The starting design is a nanobody modelled against a MarR family transcriptional regulator from Paenibacillus, where it sits on a mostly helical surface.

Target sequence: MIKGANHISEQIHFVSILQKSYIQKQLSKIELNEIQARTINYILTHPGTIQRDLAQYLGKQDATITNILKNLEKGKYITRKITVGNERQKQLYLTEGGEKLAELIQNIFFDLEKVILSSLSNSEINNLMNGLKKVSHDLEQNT

Starting nanobody: QVQLQESGGGLVQAGGSLRLSCAASGNIRALLIMGWYRQAPGKEREFVAAIRSSGSTEYADSVKGRFTISRDNAKNTVYLQMNSLKPEDTAVYYCASFFNYYWGQGTQVTVSS

In silico complex, binder last:
């Protein structure tokens, strides 16, 4: 696997680590982690979702999601509404404060995109996107 | 759910202008950062412009000074004013939310010399 410096797989991994570090650092400034941020964004785009669907989206166990939702509700970023006949599957919505937080989260990811785009020419961006799509396709077929 | 509908494309001579519109319906509260992308024949989609709900804007270098993105939150509509059009601007233009969760169907812009 590793044959020396500058292998493409090692560069992809390194850039992924740098992106994760950037995002985590920016989210910590607004007292969030990545899972909380993904939760808020999912509820923004899927108002009325339930905990089971959120857990499936995030790839986490229900107990983990329960703790995330408790913290977000305590922060007044989400509300839960009970549906008639199903008091245990509460529907999730962002509050006005939650929507403002979602905007801060999306700005963090947008700023990362700007940094990446500023590092590359238009032709480099086009070639990189095409190459990453091809690699992603082949990797999905081998796993 | 959000539905995005572009309009305003067409055929225009080089040096001309077009104004694209993107009307949004549905869960419009999810539309925090909106943008325009374009795809020329044989190329990947590329970023053109973005606008935040605050009104702040970003542009690809290839369109700076010629294109202006704007947003009318009362009408839930995003606009792209395209001036000084060039043949290389020929593409299908797509309206999209950031993260690309929601895309329009696209509108053709053809710039003839």
């Amino acid at each position: 696997m590793i044959k020396g410096a500058n292998h493409i797989s090692e560069q992809i991994h390194f850039v992924s680590i740098l992106q994760k570090s950037y995002i985590q650092k920016q989210l910590s400034k607004i007292e969030l982690n990545e899972i909380q941020a993904r939760t808020i964004n999912y509820i923004l785009t899927h108002p009325g979702t339930i905990q089971r669907d959120l857990a499936q989206y995030l790839g986490k166990q229900d107990a983990t999601i329960t703790n995330i939702l408790k913290n977000l509700e305590k922060g007044k970023y989400i509300t839960r509404k009970i549906t008639v006949g199903n008091e245990r599957q509460k529907q999730l919505y962002l509050t006005e404060g939650g929507e403002k937080l979602a905007e801060l989260i999306q700005n963090i990811f947008f700023d990362l995109e700007k940094v990446i785009l500023s590092s590359l020419s238009n032709s480099e961006i086009n070639n990189l996107m095409n190459g990453l799509k091809k690699v992603s396709h082949d990797l999905e077929q081998n796993t | 759910q959000v539905q995005l509908q572009e309009s305003g494309g067409g055929l225009v001579q080089a040096g001309g202008s077009l104004r694209l519109s993107c009307a949004a319906s549905g869960n419009i509260r999810a539309l925090l950062i909106m943008g325009w992308y374009r795809q020329a024949p044989g190329k990947e989609r590329e970023f053109v412009a973005a606008i935040r709900s605050s009104g702040s804007t970003e542009y690809a270098d290839s369109v700076k000074g010629r294109f202006t993105i704007s947003r009318d939150n009362a009408k839930n509509t995003v606009y792209l004013q395209m001036n000084s059009l060039k043949p290389e601007d020929t593409a299908v233009y797509y309206c999209a939310s950031f993260f690309n969760y929601y895309w329009g169907q696209g509108t053709q812009v053809t710039v003839s010399s």

None of these binders has been made or assayed, so all structures and binding effects are predictions. Numbering runs sequentially along each chain, without an antibody scheme.

CDR1 lies against target L44, T45 and P47 and reaches E99 to Q106. CDR2 meets target E103, N107, D111 and K114, while CDR3 covers F109. All three loops touch target F110, and framework E44 pairs with target K133.

The first variant combines R29->N and R52->M. Binder R29 forms a salt bridge with target E99, while R52 pairs with target D111, hydrogen-bonds to N107 and rests on F110 near K114. Predicted affinity is far lower, and the start remains the working design. No reliable pose emerges. Losing the salt bridges probably outweighs any relief of repulsion from target K114, though the two effects cannot be separated.

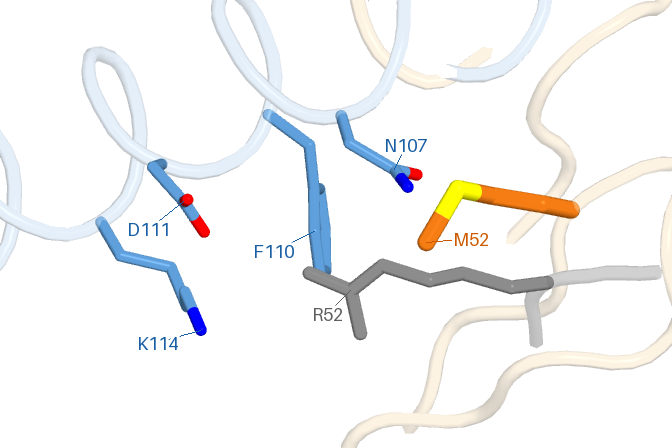
R52->M beside target N107, F110, D111 and K114, with the old side chain gray, the new one orange and target residues blue. The close-ups each come from a single predicted structure, whose polar contacts are dashed; the description keeps to bonds found in a majority of the models.

E58->Q changes a CDR2 residue that touches target F110 and forms a salt bridge with K114. The variant ranks worse and is dropped. Its placement is uncertain, but glutamine is nearly the same size as glutamate, which points to the missing charge.

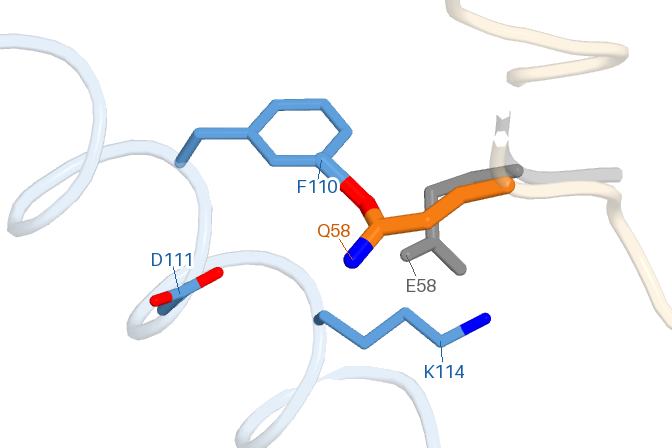
E58->Q with target F110, D111 and K114.

S53->R and S54->V alter neighboring serines, the first hydrogen-bonded to target E103 and the second just grazing it. Predicted affinity is about the same, and neither is kept. R53 makes a salt bridge with target E103 while V54 stays peripheral, so one exposed polar contact may simply replace another.

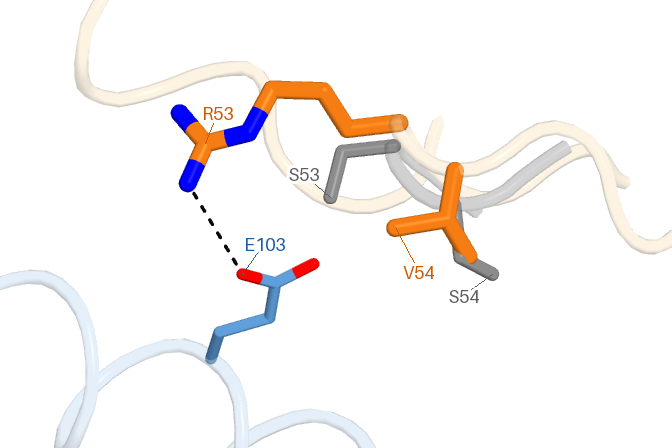
S53->R and S54->V near target E103.

F98->S replaces a CDR3 ring that lies against target F109, F110 and E113. The calculation strongly disfavors it, so F98 stays. The binder finds no dependable placement, probably because a small polar serine cannot cover the target's aromatic patch.

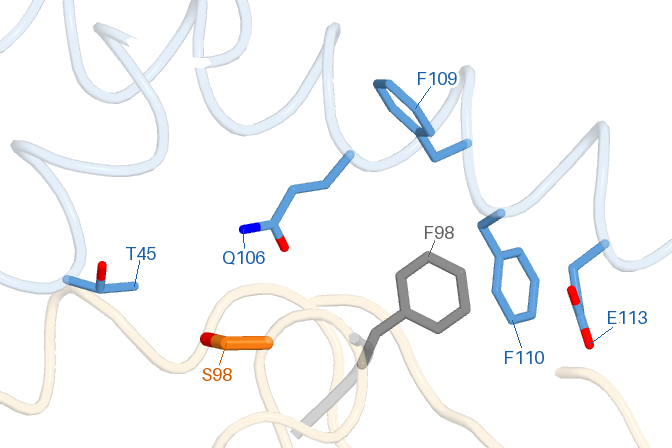
F98->S, overlaid on the earlier design's pose, with target Q106, F109, F110 and E113.

F99->L changes the adjacent ring, which contacts target Q106 and F109. It is predicted to boost binding and enters the working design. Leucine keeps both partners, while framework E44 gains packing against target M129 and K133, and binder F47 against target L117. The smaller side chain may let the whole nanobody settle more closely.

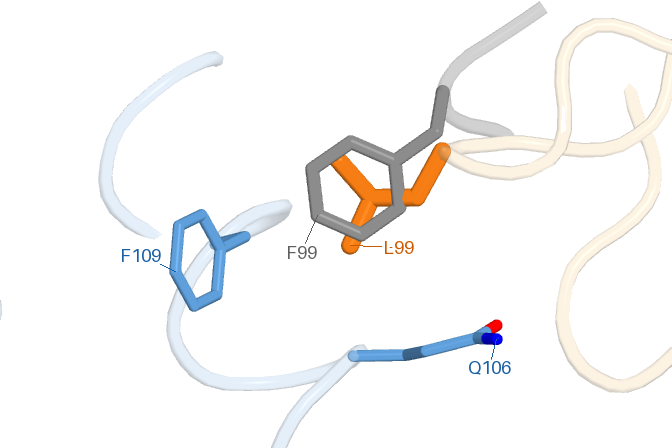
F99->L against target Q106 and F109.

E58->D shortens the acid that touches target F110 and pairs with K114. Predicted affinity is higher, and D58 is carried forward. The contacts are unchanged and do not explain the gain, though a shorter chain may hold the salt bridge with less loss of flexibility.

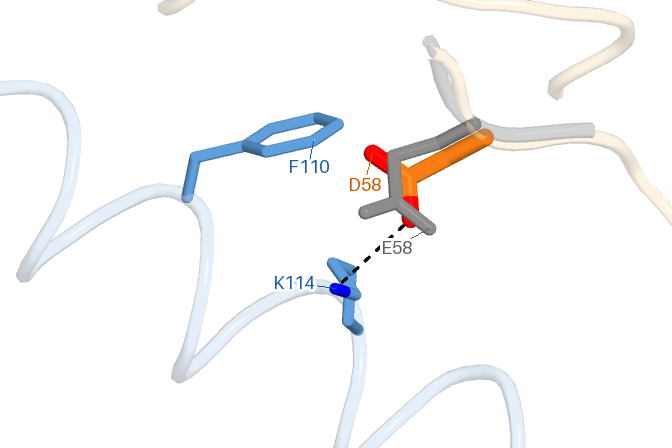
E58->D beside target F110 and K114.

A50->L and D58->G change two residues resting on target F110, with D58 also bridging to K114. Together they are expected to hurt binding badly and are discarded. The pose is unresolved. Glycine gives up the charge and leucine may crowd target F110, so either could be responsible.

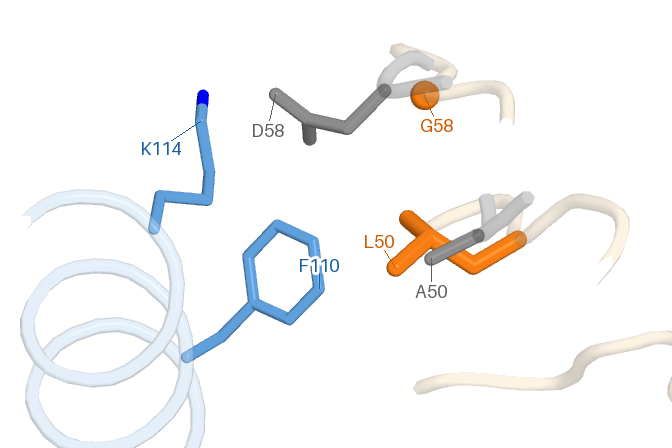
D58->G and A50->L with target F110 and K114.

A50->P and D58->H revisit the same contacts with target F110 and K114. This variant ranks far worse, leaving the working design as it is. Both new residues retain their packing, but the salt bridge disappears, and framework E44 and F47 lose their packing on target N126 and F110, respectively. The missing acid is again a plausible cause, although proline could also distort the strand.

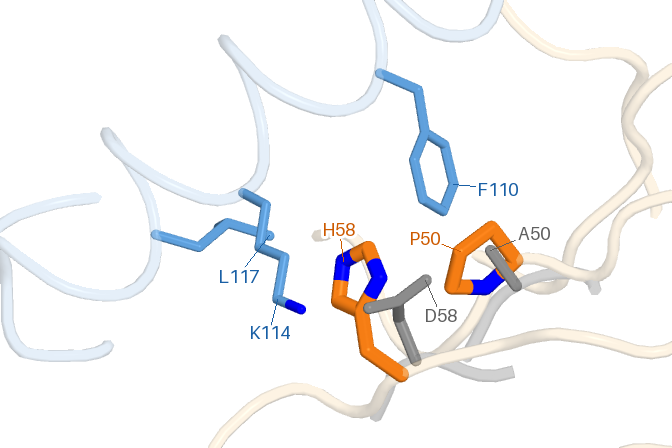
D58->H and A50->P with target F110, K114 and L117.

L99->F comes with Y102->L. In the working design, L99 touches target F109 and Y102 hydrogen-bonds to the backbone of target T45. Predicted affinity is much lower, and both are set aside. F99 contacts target N41, Q106 and F109, but L102 has no stable partner, and contacts with target L44 and N130 fall away. Restoring the less favored ring and removing the hydrogen bond may both contribute.

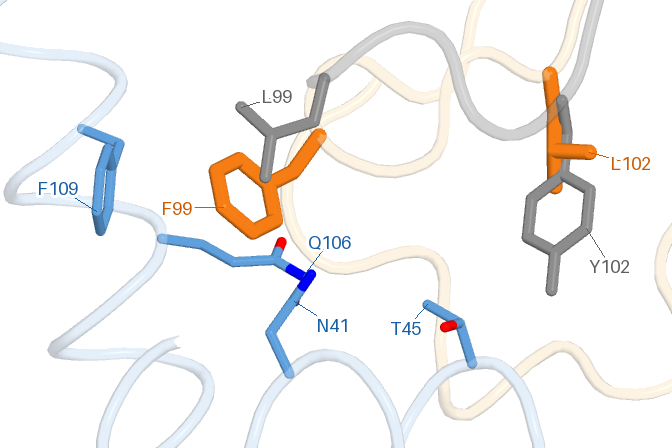
L99->F and Y102->L among target N41, T45, Q106 and F109.

S54->D and Y101->G change a serine that only brushes target E103 and a tyrosine with no consistent target contact. The calculation favors the pair, and both join the working design. Neither new residue engages the target steadily, so the contacts leave this result unexplained.

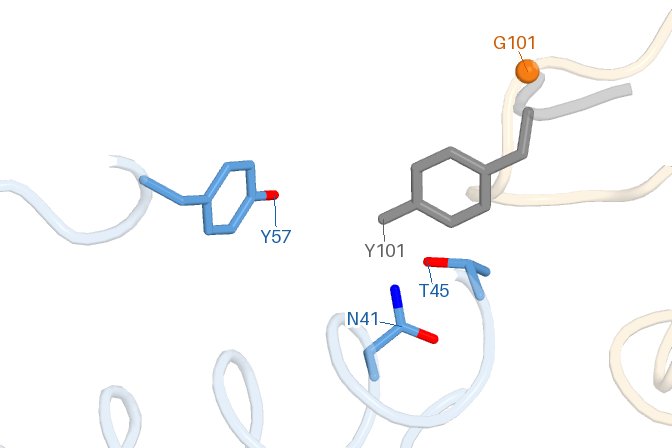
Y101->G with target N41, T45 and Y57.

S53->N replaces the serine hydrogen-bonded to target E103. The ranking hardly moves, and serine is retained. N53 touches target E103 without that bond, suggesting that the bond contributes little.

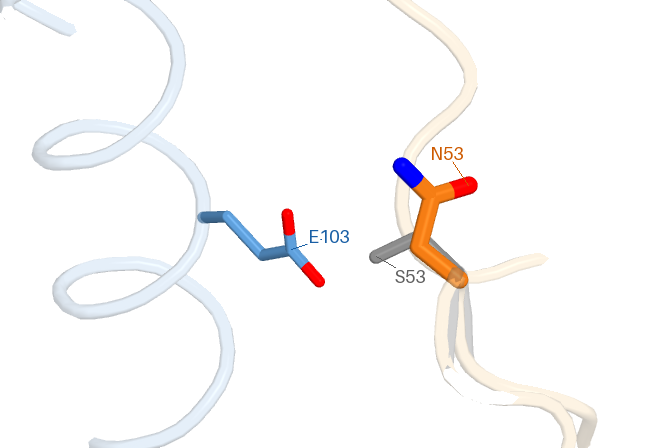
S53->N beside target E103.

L99->S alters the leucine lying against target Q106 and F109. It is predicted to diminish binding and is not adopted. Serine reaches only target Q106, and binder N100 loses a hydrogen bond to target N41. Position 99 seems to need enough nonpolar bulk to meet target F109.

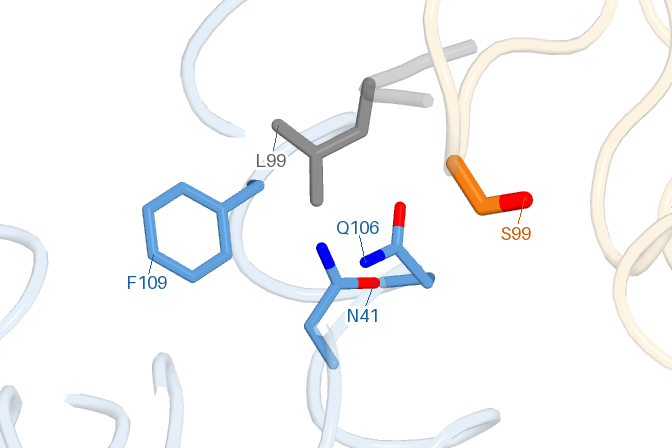
L99->S with target N41, Q106 and F109.

S53->N returns alongside F98->I, affecting the hydrogen bond to target E103 and the ring on target F109, F110 and E113. The pair ranks worse and is dropped. N53 still touches target E103, I98 retains only target F110, and the bond from binder N100 to target N41 is lost. Since S53->N alone is neutral, the reduced coverage at 98 is the likelier cause.

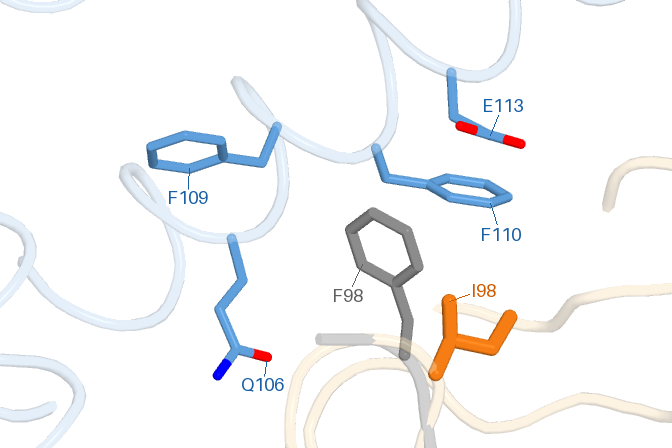
F98->I with target Q106, F109, F110 and E113.

S53->A and Y102->R replace the serine bonded to target E103 and a tyrosine that now only skims target T45. The combination is expected to help binding and becomes the working design. A53 rests against target E103, while R102 has no lasting contact. The backbones of binder F98 and L99 gain hydrogen bonds to target Q106 and N41, respectively, as F98 leaves target E113 and N100 loses its bond to target N41. CDR3 may be better seated, but neither substitution can take sole credit.

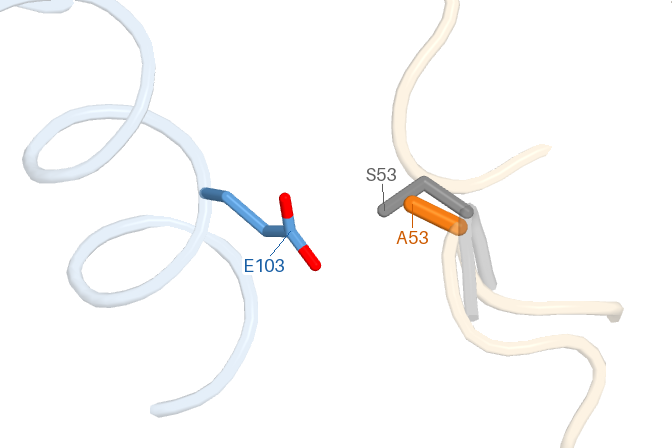
S53->A beside target E103.

A30->P and F98->W act on separate loops. A30 sits against target L44 and T45, while F98 covers target F109 and F110 and bonds through its backbone to Q106. The variant is heavily disfavored by the calculation and is not kept. P30 has no steady contact, and W98 touches target F110 and E113 but not F109. Binder I33 gains a backbone bond to target Q106, yet the one from position 98 goes, as do bonds to target L44 and N126 and packing on M129. Either a rigid proline or an oversized ring could unseat the binder.

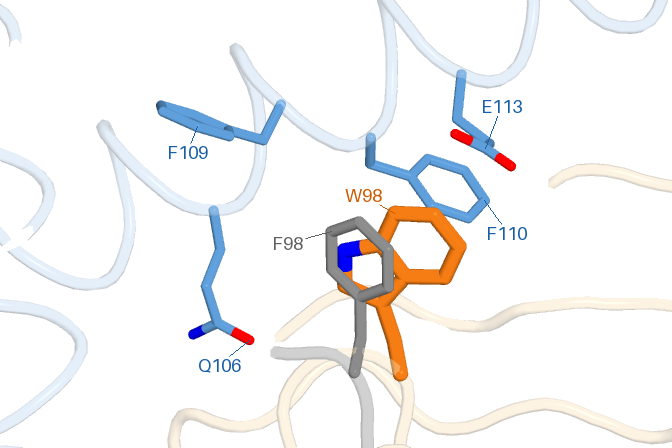
F98->W with target Q106, F109, F110 and E113.

I33->V shortens a side chain on target Q106 and F110, while A53->S changes the alanine touching target E103. Predicted affinity is lower, so the working design stands. V33 keeps both partners and S53 regains its hydrogen bond, but binder R52 loses its bond to target N107. Looser packing or a shift in CDR2 could account for the loss.

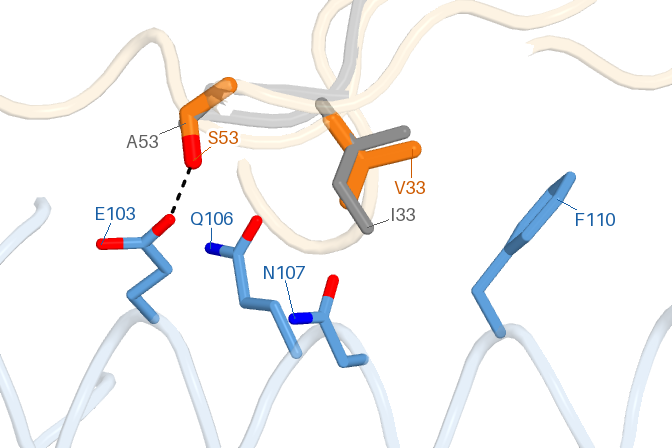
I33->V and A53->S with target E103, Q106, N107 and F110.

L99->W enlarges a residue that contacts target Q106 and F109 and bonds through its backbone to N41. The substitution ranks worse, and leucine stays. Tryptophan touches all three and binder F98 regains target E113, but the backbone bonds from positions 98 and 99 are lost. The larger ring probably displaces the loop.

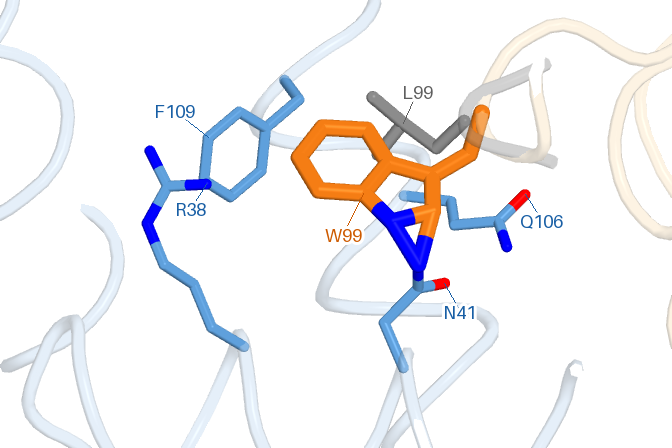
L99->W with target R38, N41, Q106 and F109.

The best design overall carries S53->A, S54->D, E58->D, F99->L, Y101->G and Y102->R. It ranks far better than the start, and its interface is predicted with confidence.

Final nanobody: QVQLQESGGGLVQAGGSLRLSCAASGNIRALLIMGWYRQAPGKEREFVAAIRADGSTDYADSVKGRFTISRDNAKNTVYLQMNSLKPEDTAVYYCASFLNGRWGQGTQVTVSS

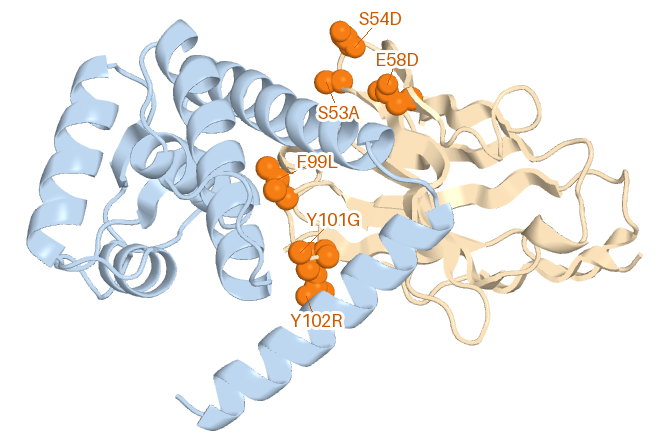
The final complex, with the target pale blue, the binder pale orange and side chains that differ from the start as orange spheres.

Against this target, the predictions favor closely fitted hydrophobic cover for F109 and F110. Binder position 98 does best with phenylalanine and 99 with leucine, which outranks both serine and the larger aromatics tried. Their backbones bond to target Q106 and N41, while binder I33, F47 and A50 surround target F110. Binder A30 and L32 extend the packing to target L44.

Around that core, the predictions favor complementary charge, most clearly an acid at 58, preferably aspartate, facing target K114. Binder R29, R52 and E44 pair with target E99, D111 and K133, though none is varied alone. Positions 53 and 54 tolerate varied side chains. The calculations argue against neutralizing 58, removing both R29 and R52, or resizing 98 and 99. Proline at 30 or 50 and leucine at 50 also look risky, although each appears only alongside another substitution.